User: The target is a STAS/SEC14 domain-containing protein from Sphingomonas, possibly just one domain of it.

Target sequence: MYDVSFDHDAQLLAIRWHRIFTPDEVVAYTRDVMRQFLAAHFRPGYRLMIDMSACGPQAQETLAALAQHMGPFPKASRIAIVAISAVLRGQVRRVMTQSYMRLFDDAAAARGWVVE

Starting antibody Fv, numbered sequentially along each chain: VH: QVQLQESGPGLVKPSETLSLTCTVSGGSLRNQLWSWIRQPPGKGLEWIGYISSSKYSYYNPSLKSRVTISVDTAKNQFSLNLNSVTAADTAVYYCARPVYESRTGSTLYTTESVWGQGTPVTVSS VL: DIVMTQSPLSLPVTPGEPASMSCRSSQSLDNGYGFSVLDWYLQKPGQSPQLLIYLASDRASGVSDRFSGSGSGTNFTLKISRVEAEDVGVYYCMQRSTYPYTFGPGTKVDIK

This is the structural model for those sequences.
């Protein structure tokens, strides 16, 4: 469903989504990522990259679940999102209102920016 | 298979700097946190701090003014310097790597926590 | 700093029987996602500490399923279902919820 990795040298949490999530899968996903975050000794101020290039548009109930369950997650200092689908990019842009957040269509470019 | 070995002088005079090195074998310093912990004689454990190979570090506030942790990627080593030592700094010093997890699809990979054997340091004139 | 306490400080045991020890923190170690950021270590005589349990209940690689961790909030328990002679040593709990990381004073486990 997804890959999660931690790069302590870049302070980077990298997540790759292989497909879209259901609302119940969001709950399991957020708990699993938090477990690994705590095991990795990560702290607020880390860098976050989420590669959604394999994903299409998300259902509204999935977006609501993400907002609810990821809202309290420890805060990243930079967030890079990789998205290809035009509709998904539109969904992502609606929540990317701050300069520490950027949308990409290329994973190498996203990684280069987020670890600066 | 990763092994950690502390080295350095066992006796340090008061007011001088304690310098220890941890040599890592069987693995790379990259993508890991590297920690120092100490244990005074007959007492419990005290966390000193950690460093990454890119020199991102965090120190115990109780020691922050006197401690520096550094890394030498060419030698696959990380080091501890503790300035202005007193008898209270007498302890066994350990280097360690914490547990690490990552996920690839449905598989969760866990890298084990590893500690060195410890090196005793006495602060005495 | 979070103060950690452990009980009992000395725990005589008989091989083959269960054993239990507790750890307390001065403030909650829980996060909002159902995890308690508490680890358990064993220091056998003459050895360095080894990780047994992390995140209150997860066994480290290679650790026997005779060991189990439980608890949340400020109260945590480590259990040994069947004590073996090799389980002798000092058991430390450690919190990683708040910097600095702090250890408890240890529970010394010895054969009666």
């Amino acid at each position: 469903m997804y890959d999660v990795s931690f790069d302590h040298d870049a302070q980077l949490l990298a997540i790759r989504w292989h497909r879209i999530f259901t609302p119940d899968e969001v709950v399991a996903y957020t708990r699993d990522v938090m477990r690994q975050f705590l095991a990795a000794h990560f702290r607020p101020g880390y860098r976050l990259m989420i590669d959604m290039s394999a994903c299409g548009p998300q259902a509204q109930e999935t977006l609501a679940a993400l907002a609810q369950h990821m809202g309290p997650f420890p805060k990243a200092s930079r967030i890079a999102i990789v998205a290809i689908s035009a509709v998904l990019r539109g969904q992502v842009r609606r929540v990317m209102t701050q300069s520490y957040m950027r949308l990409f269509d290329d994973a190498a470019a996203a990684r280069g920016w987020v670890v600066e | 298979q990763v092994q950690l070995q502390e080295s350095g002088p066992g006796l340090v005079k008061p007011s001088e700097t304690l310098s220890l090195t941890c040599t890592v074998s069987g693995g790379s310093l990259r993508n890991q946190l590297w920690s120092w912990i100490r244990q005074p004689p007959g007492k419990g454990l005290e966390w000193i701090g950690y460093i990454s190979s890119s020199k991102y570090s965090y120190y115990n506030p109780s020691l922050k003014s006197r401690v520096t942790i550094s890394v030498d990627t060419a030698k696959n080593q990380f080091s501890l310097n503790l300035n202005s030592v007193t008898a209270a700094d007498t302890a066994v010093y350990y280097c360690a790597r914490p547990v690490y997890e990552s996920r690839t699809g449905s598989t969760l990979y866990t890298t084990e926590s590893v500690w060195g054997q410890g090196t005793p340091v006495t602060v005495s004139s | 700093d979070i103060v950690m306490t452990q009980s009992p400080l000395s725990l005589p045991v008989t091989p083959g029987e269960p054993a239990s020890m507790s750890c307390r923190s001065s403030q909650s170690l829980d996060n909002g996602y159902g995890f308690s950021v508490l680890d358990w270590y064993l220091q056998k005589p003459g050895q360095s500490p080894q990780l047994l349990i992390y995140l209150a209940s997860d066994r480290a690689s290679g650790v026997s399923d005779r060991f189990s961790g439980s608890g949340s909030g400020t109260n945590f328990t480590l259990k040994i279902s069947r004590v073996e002679a090799e389980d002798v040593g000092v058991y430390y709990c450690m919190q990683r919820s708040t910097y600095p990381y702090t250890f408890g004073p240890g529970t010394k486990v010895d054969i009666k």

Where is the site?

Reply: It spans the target's N-terminal stretch through Gln11, the helix from Thr30 to Ala40, the loop carrying His41 and Arg43, and a patch around Phe73. All structures and outcomes here are computed, not measured.

User: What does light-chain L55M do? The leucine packs against target Arg35 and Leu38.

Reply: It is predicted to be helpful and becomes the running best. Methionine keeps only the Arg35 contact, while the heavy chain gains hydrogen bonds to target His8 and His41, so the benefit may be indirect.

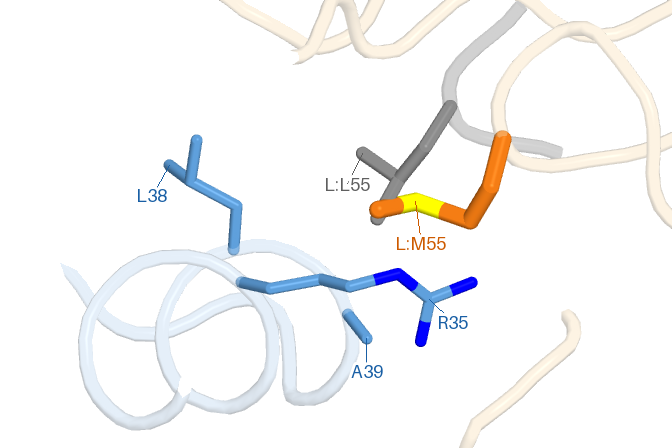
Light-chain L55M by target Arg35, Leu38 and Ala39, with the old side chain gray, the new orange and the target blue. Each close-up shows one of several predicted models, with close polar atoms joined by dashes; only those that persist from model to model count as bonds in the text.

User: And heavy-chain S57L + light-chain V37T? The serine grazes target Arg43; the valine rests on target Leu38.

Reply: The predicted effect is strongly negative. The new leucine finds no stable partner. Threonine still meets Leu38, but its hydroxyl may suit that greasy neighbor poorly.

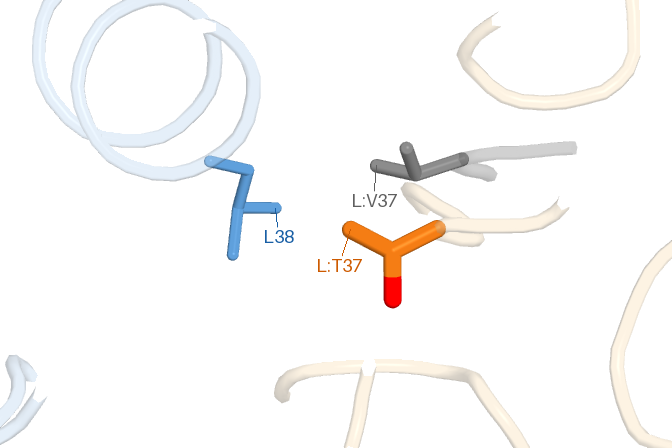
Light-chain V37T beside target Leu38.

User: Heavy-chain R30K + S54V? The arginine brushes target Asp9, and the serine hydrogen-bonds to that residue's backbone.

Reply: This step is inferior by the score. Lysine stays peripheral, while valine, lacking a hydroxyl, loses the bond. Heavy-chain Ser53 also loses a backbone bond to Asp9, suggesting a disturbed polar network.

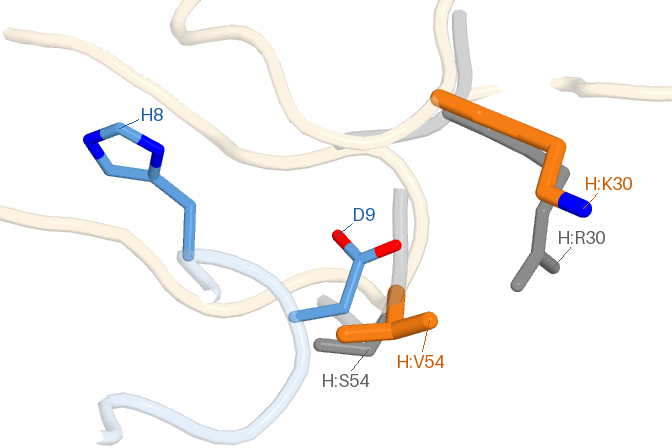
Heavy-chain R30K + S54V near target His8 and Asp9.

User: Heavy-chain N31G + S53A + Y58R? Asn31 hydrogen-bonds to target His8 and Asp9, Ser53 to Asp9, and Tyr58 lies against target Arg43.

Reply: The predicted effect is positive, and all three carry forward. Glycine and alanine hold that target loop through their backbones, while arginine makes no lasting contact. Small residues may let the loops nestle together, though no change is isolated.

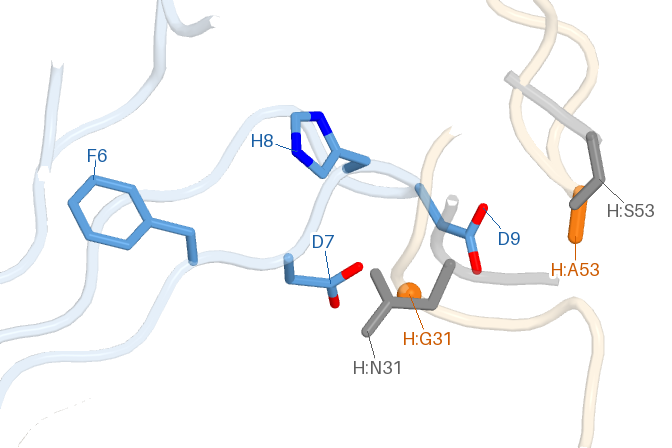
Heavy-chain N31G + S53A along target Phe6 to Asp9.

User: Heavy-chain R30K + light-chain N31L + F35Y? Arg30 skims target Asp9, Asn31 touches target Leu38, and Phe35 covers target Arg31, Met34, Arg35 and Leu38.

Reply: They are predicted to be harmful. Lysine and leucine keep the old contacts, but tyrosine loses Met34 and Leu38. Its hydroxyl may push the ring off this hydrophobic patch.

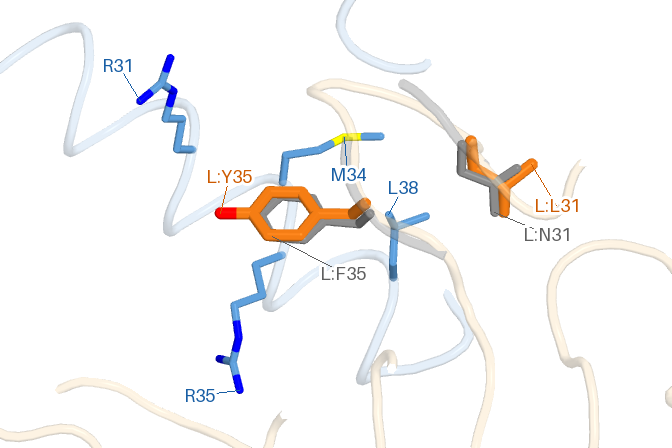
Light-chain N31L + F35Y by target Arg31, Met34, Arg35 and Leu38.

User: Light-chain N31Y + M55L? Both old residues contact target Leu38, and the methionine now also touches target Ala39.

Reply: The pair is superior by the score and becomes the running best. Tyrosine spans target Met34 and Leu38, the restored leucine adds target Arg35, and light-chain Tyr33 gains contacts around target Phe73. Fuller coverage of the helix probably helps.

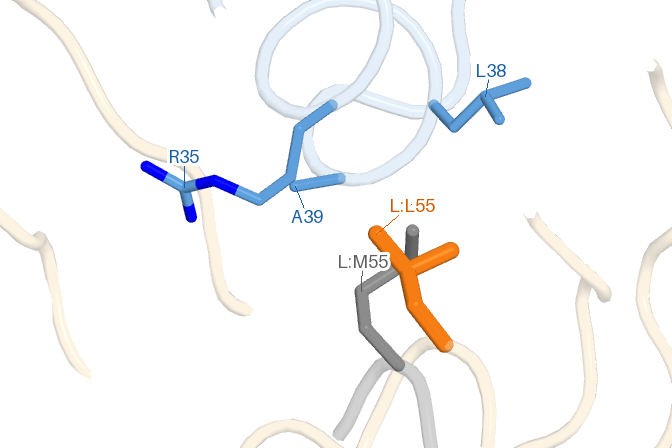
Light-chain M55L against target Arg35, Leu38 and Ala39.

User: Light-chain Y31L + Y101R? Tyr31 covers target Met34 and Leu38; Tyr101 packs against and hydrogen-bonds to target His41.

Reply: These are predicted to be very harmful. Leucine hardly reaches its partners. Arginine keeps the His41 contacts, but neighboring binder residues lose hold of target His41 and Arg43. Either aromatic ring could matter.

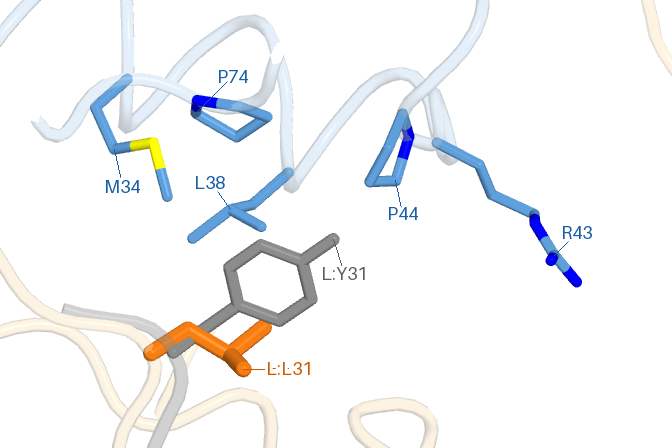
Light-chain Y31L with target Met34, Leu38, Arg43, Pro44 and Pro74.

User: Light-chain R96N + S97Q? Arg96 rests on target His41 and hydrogen-bonds to the backbone of target Leu38; both residues bond to target Arg43 through their backbones.

Reply: The result is inferior by the score. Asparagine loses the Leu38 bond, probably being too short, and glutamine only brushes Arg43.

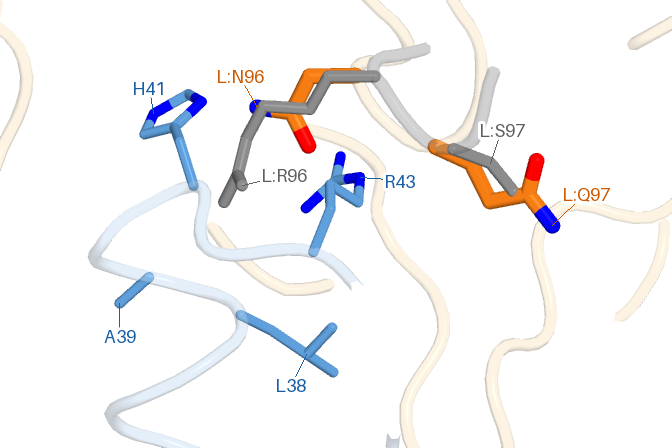
Light-chain R96N + S97Q near target Leu38, Ala39, His41 and Arg43.

User: Heavy-chain S52T + V99L + light-chain Y99D? Ser52 contacts target His8, Val99 grazes target Ala39, and Tyr99 lies on target Arg43.

Reply: The set is predicted to be harmless, without gain, so the running best stays. Threonine and leucine keep similar contacts, and aspartate trades packing for a salt bridge to Arg43, perhaps an even exchange.

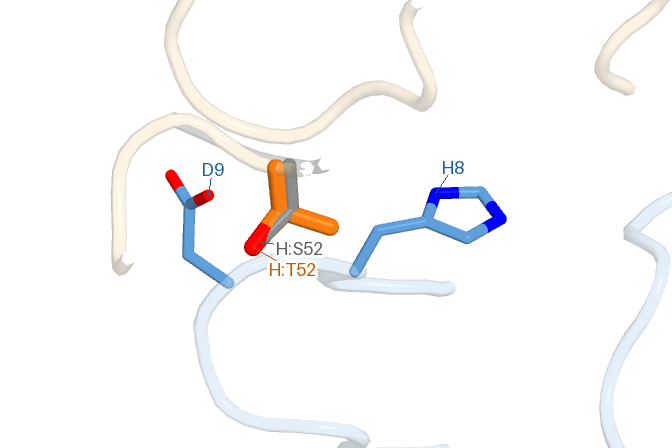
Heavy-chain S52T by target His8 and Asp9.

User: Heavy-chain R30K + A53S? Arg30 is at the edge of target Asp9, which Ala53 holds through its backbone.

Reply: The predicted effect is neutral. Lysine remains marginal, while the restored serine and heavy-chain Ser52 add hydrogen bonds to Asp9. These may merely replace bonds to water.

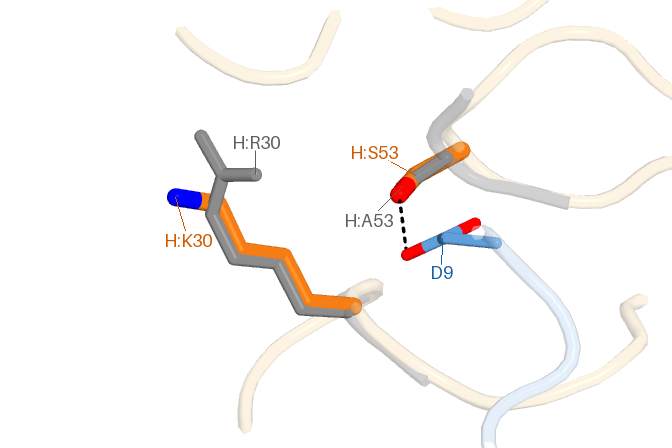
Heavy-chain R30K + A53S beside target Asp9.

User: Light-chain G34T + V37P? The glycine skims target Arg31, and the valine meets target Leu38.

Reply: This pair is far inferior by the score. Threonine adds nothing, proline loses Leu38, and light-chain Tyr33 loses contacts with target Arg31, His69 and Phe73. Both changes restrict the backbone and may distort the loop.

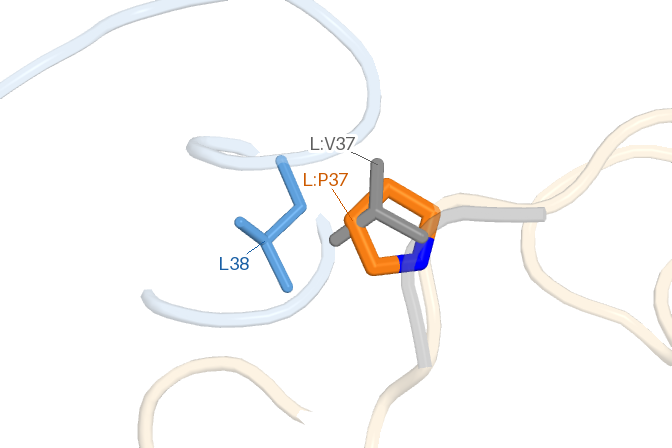
Light-chain V37P near target Leu38.

User: What about light-chain Y99D alone, replacing the ring on target Arg43?

Reply: It is level with the running best by the score. The salt bridge forms again, so Arg43 seems to accept either a ring or an acid.

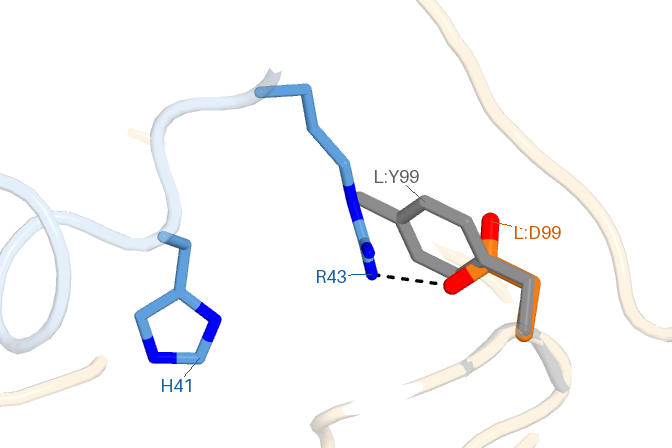
Light-chain Y99D by target His41 and Arg43.

User: Heavy-chain Y56R + V99T? The tyrosine leans on target Gln11; the valine just reaches target Ala39.

Reply: They are predicted to be harmless, but no improvement. Arginine keeps Gln11 and bonds to the backbone of target His8, possibly offsetting heavy-chain Ser52's lost packing on His8. Threonine makes only glancing contacts.

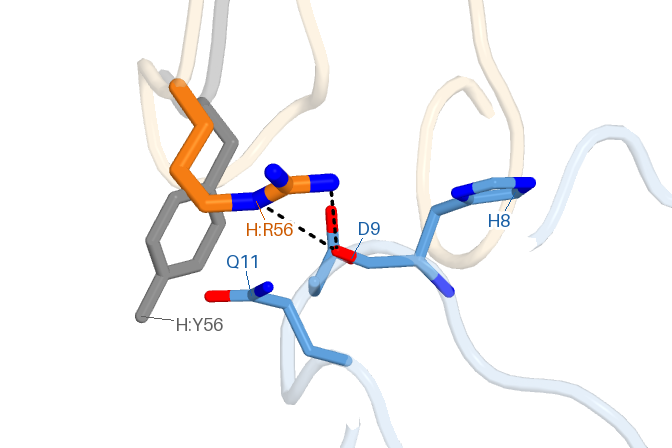
Heavy-chain Y56R with target His8, Asp9 and Gln11.

User: Heavy-chain S52T + S57T + T104R? Ser52 touches target His8, Ser57 has no regular partner, and Thr104 brushes target Tyr2 and Asp3.

Reply: The predicted effect is again neutral. Contacts stay as they are, with no salt bridge from arginine to Asp3, which likely explains the tie.

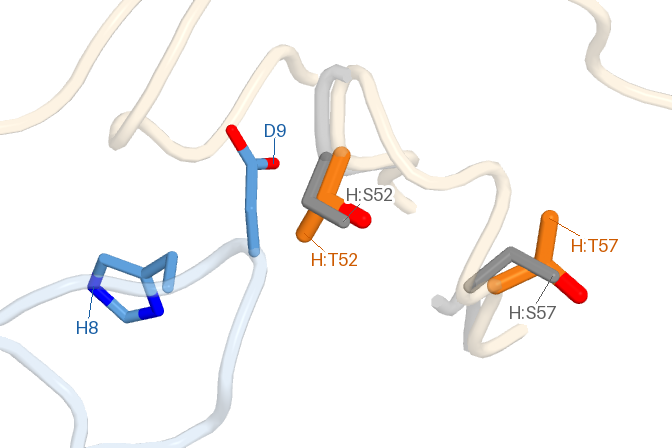
Heavy-chain S52T + S57T near target His8 and Asp9.

User: Light-chain L55F + R96V? Leu55 covers target Arg35, Leu38 and Ala39; Arg96 engages target Leu38, His41 and Arg43.

Reply: The predicted effect is heavily negative. Phenylalanine keeps leucine's partners, but valine retains only the backbone bond to Arg43, and heavy-chain bonds to target His8 and Asp9 vanish. Added bulk or the missing arginine may shift the whole antibody.

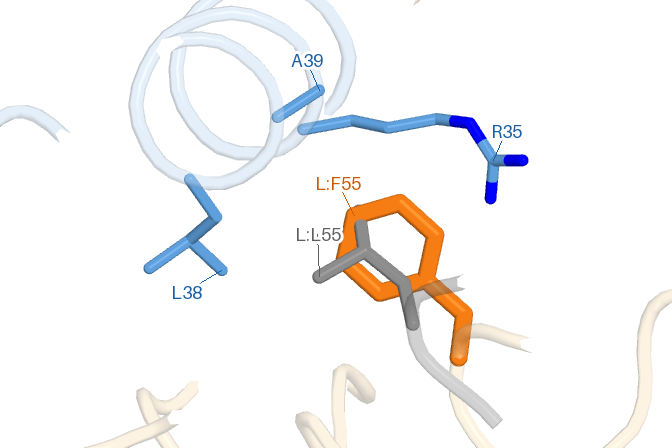
Light-chain L55F against target Arg35, Leu38 and Ala39.

User: Heavy-chain P98F + light-chain G32P + Y99D? Pro98 contacts target His41, Gly32 grazes target Met34, and Tyr99 rests on target Arg43.

Reply: The combination is predicted to be harmful. Phenylalanine keeps His41, proline reaches target Pro72 and aspartate pairs with Arg43, but light-chain Tyr54 and Leu55 lose helix contacts. Since Y99D alone is neutral, the other changes are likelier causes.

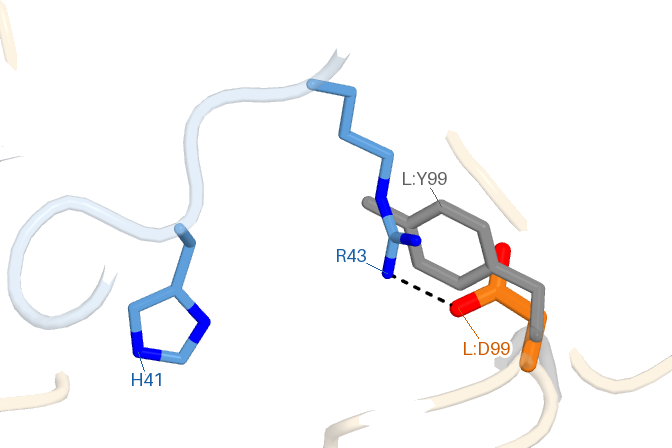
Light-chain Y99D near target His41 and Arg43.

User: Heavy-chain P98S + V99L? The proline sits against target His41, and the valine skims target Ala39.

Reply: This step is superior by the score and is kept. Serine retains His41, leucine brushes target Ala39 through His41, and heavy-chain Gly31 and Ser52 gain bonds to target His8 and Asp9, respectively. Removing proline may relax the loop, though neither change is tested alone.

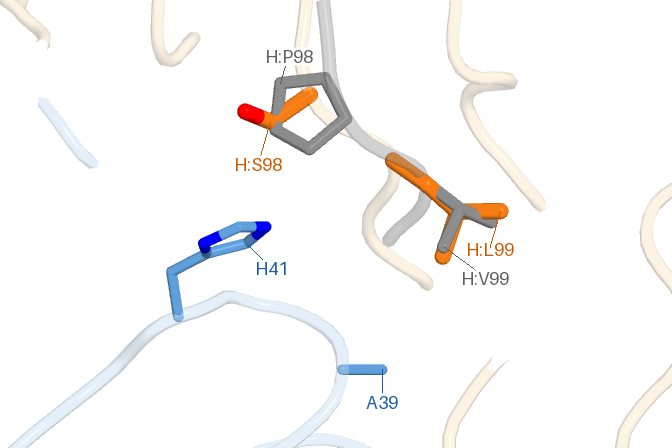
Heavy-chain P98S + V99L by target Ala39 and His41.

User: Which design comes out best overall?

Reply: That last one, which is far superior to the start by the score and has a confidently predicted interface. It carries heavy-chain N31G + S53A + Y58R + P98S + V99L and light-chain N31Y.

Its sequence: VH: QVQLQESGPGLVKPSETLSLTCTVSGGSLRGQLWSWIRQPPGKGLEWIGYISASKYSRYNPSLKSRVTISVDTAKNQFSLNLNSVTAADTAVYYCARSLYESRTGSTLYTTESVWGQGTPVTVSS VL: DIVMTQSPLSLPVTPGEPASMSCRSSQSLDYGYGFSVLDWYLQKPGQSPQLLIYLASDRASGVSDRFSGSGSGTNFTLKISRVEAEDVGVYYCMQRSTYPYTFGPGTKVDIK

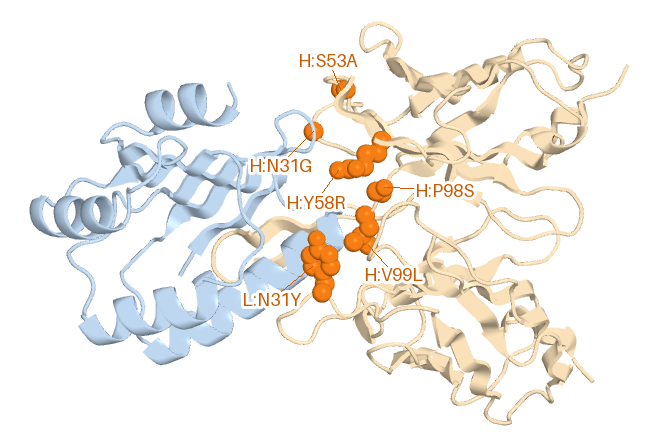
The final complex, with the target pale blue, the binder pale orange and changed side chains as orange spheres.

User: What does this target want from a binder?

Reply: The predictions favor hydrophobic cover around target Met34 and Leu38, from light-chain Tyr31, Tyr33, Phe35, Val37 and Leu55. Around target His41, they favor light-chain Tyr101 and the long Arg96, which also reaches the Leu38 backbone. Target His8 and Asp9 suit small heavy-chain residues at 31 and 52 to 54, with a hydroxyl at 54.

Heavy-chain Glu101 and light-chain Asp58 pair with target Arg35, and heavy-chain Arg103 with target Asp32, although no step varies them. Heavy-chain 30, 56 and 104 and light-chain 99 appear tolerant.

Judging from combined changes, the predictions disfavor hydroxyls at light-chain 35 and 37, shortening light-chain Arg96, losing the rings at light-chain 31 and 101, and replacing light-chain Gly32, Gly34 or Val37 with residues that stiffen the loop. An extra hydrogen bond or salt bridge does not by itself promise stronger predicted binding.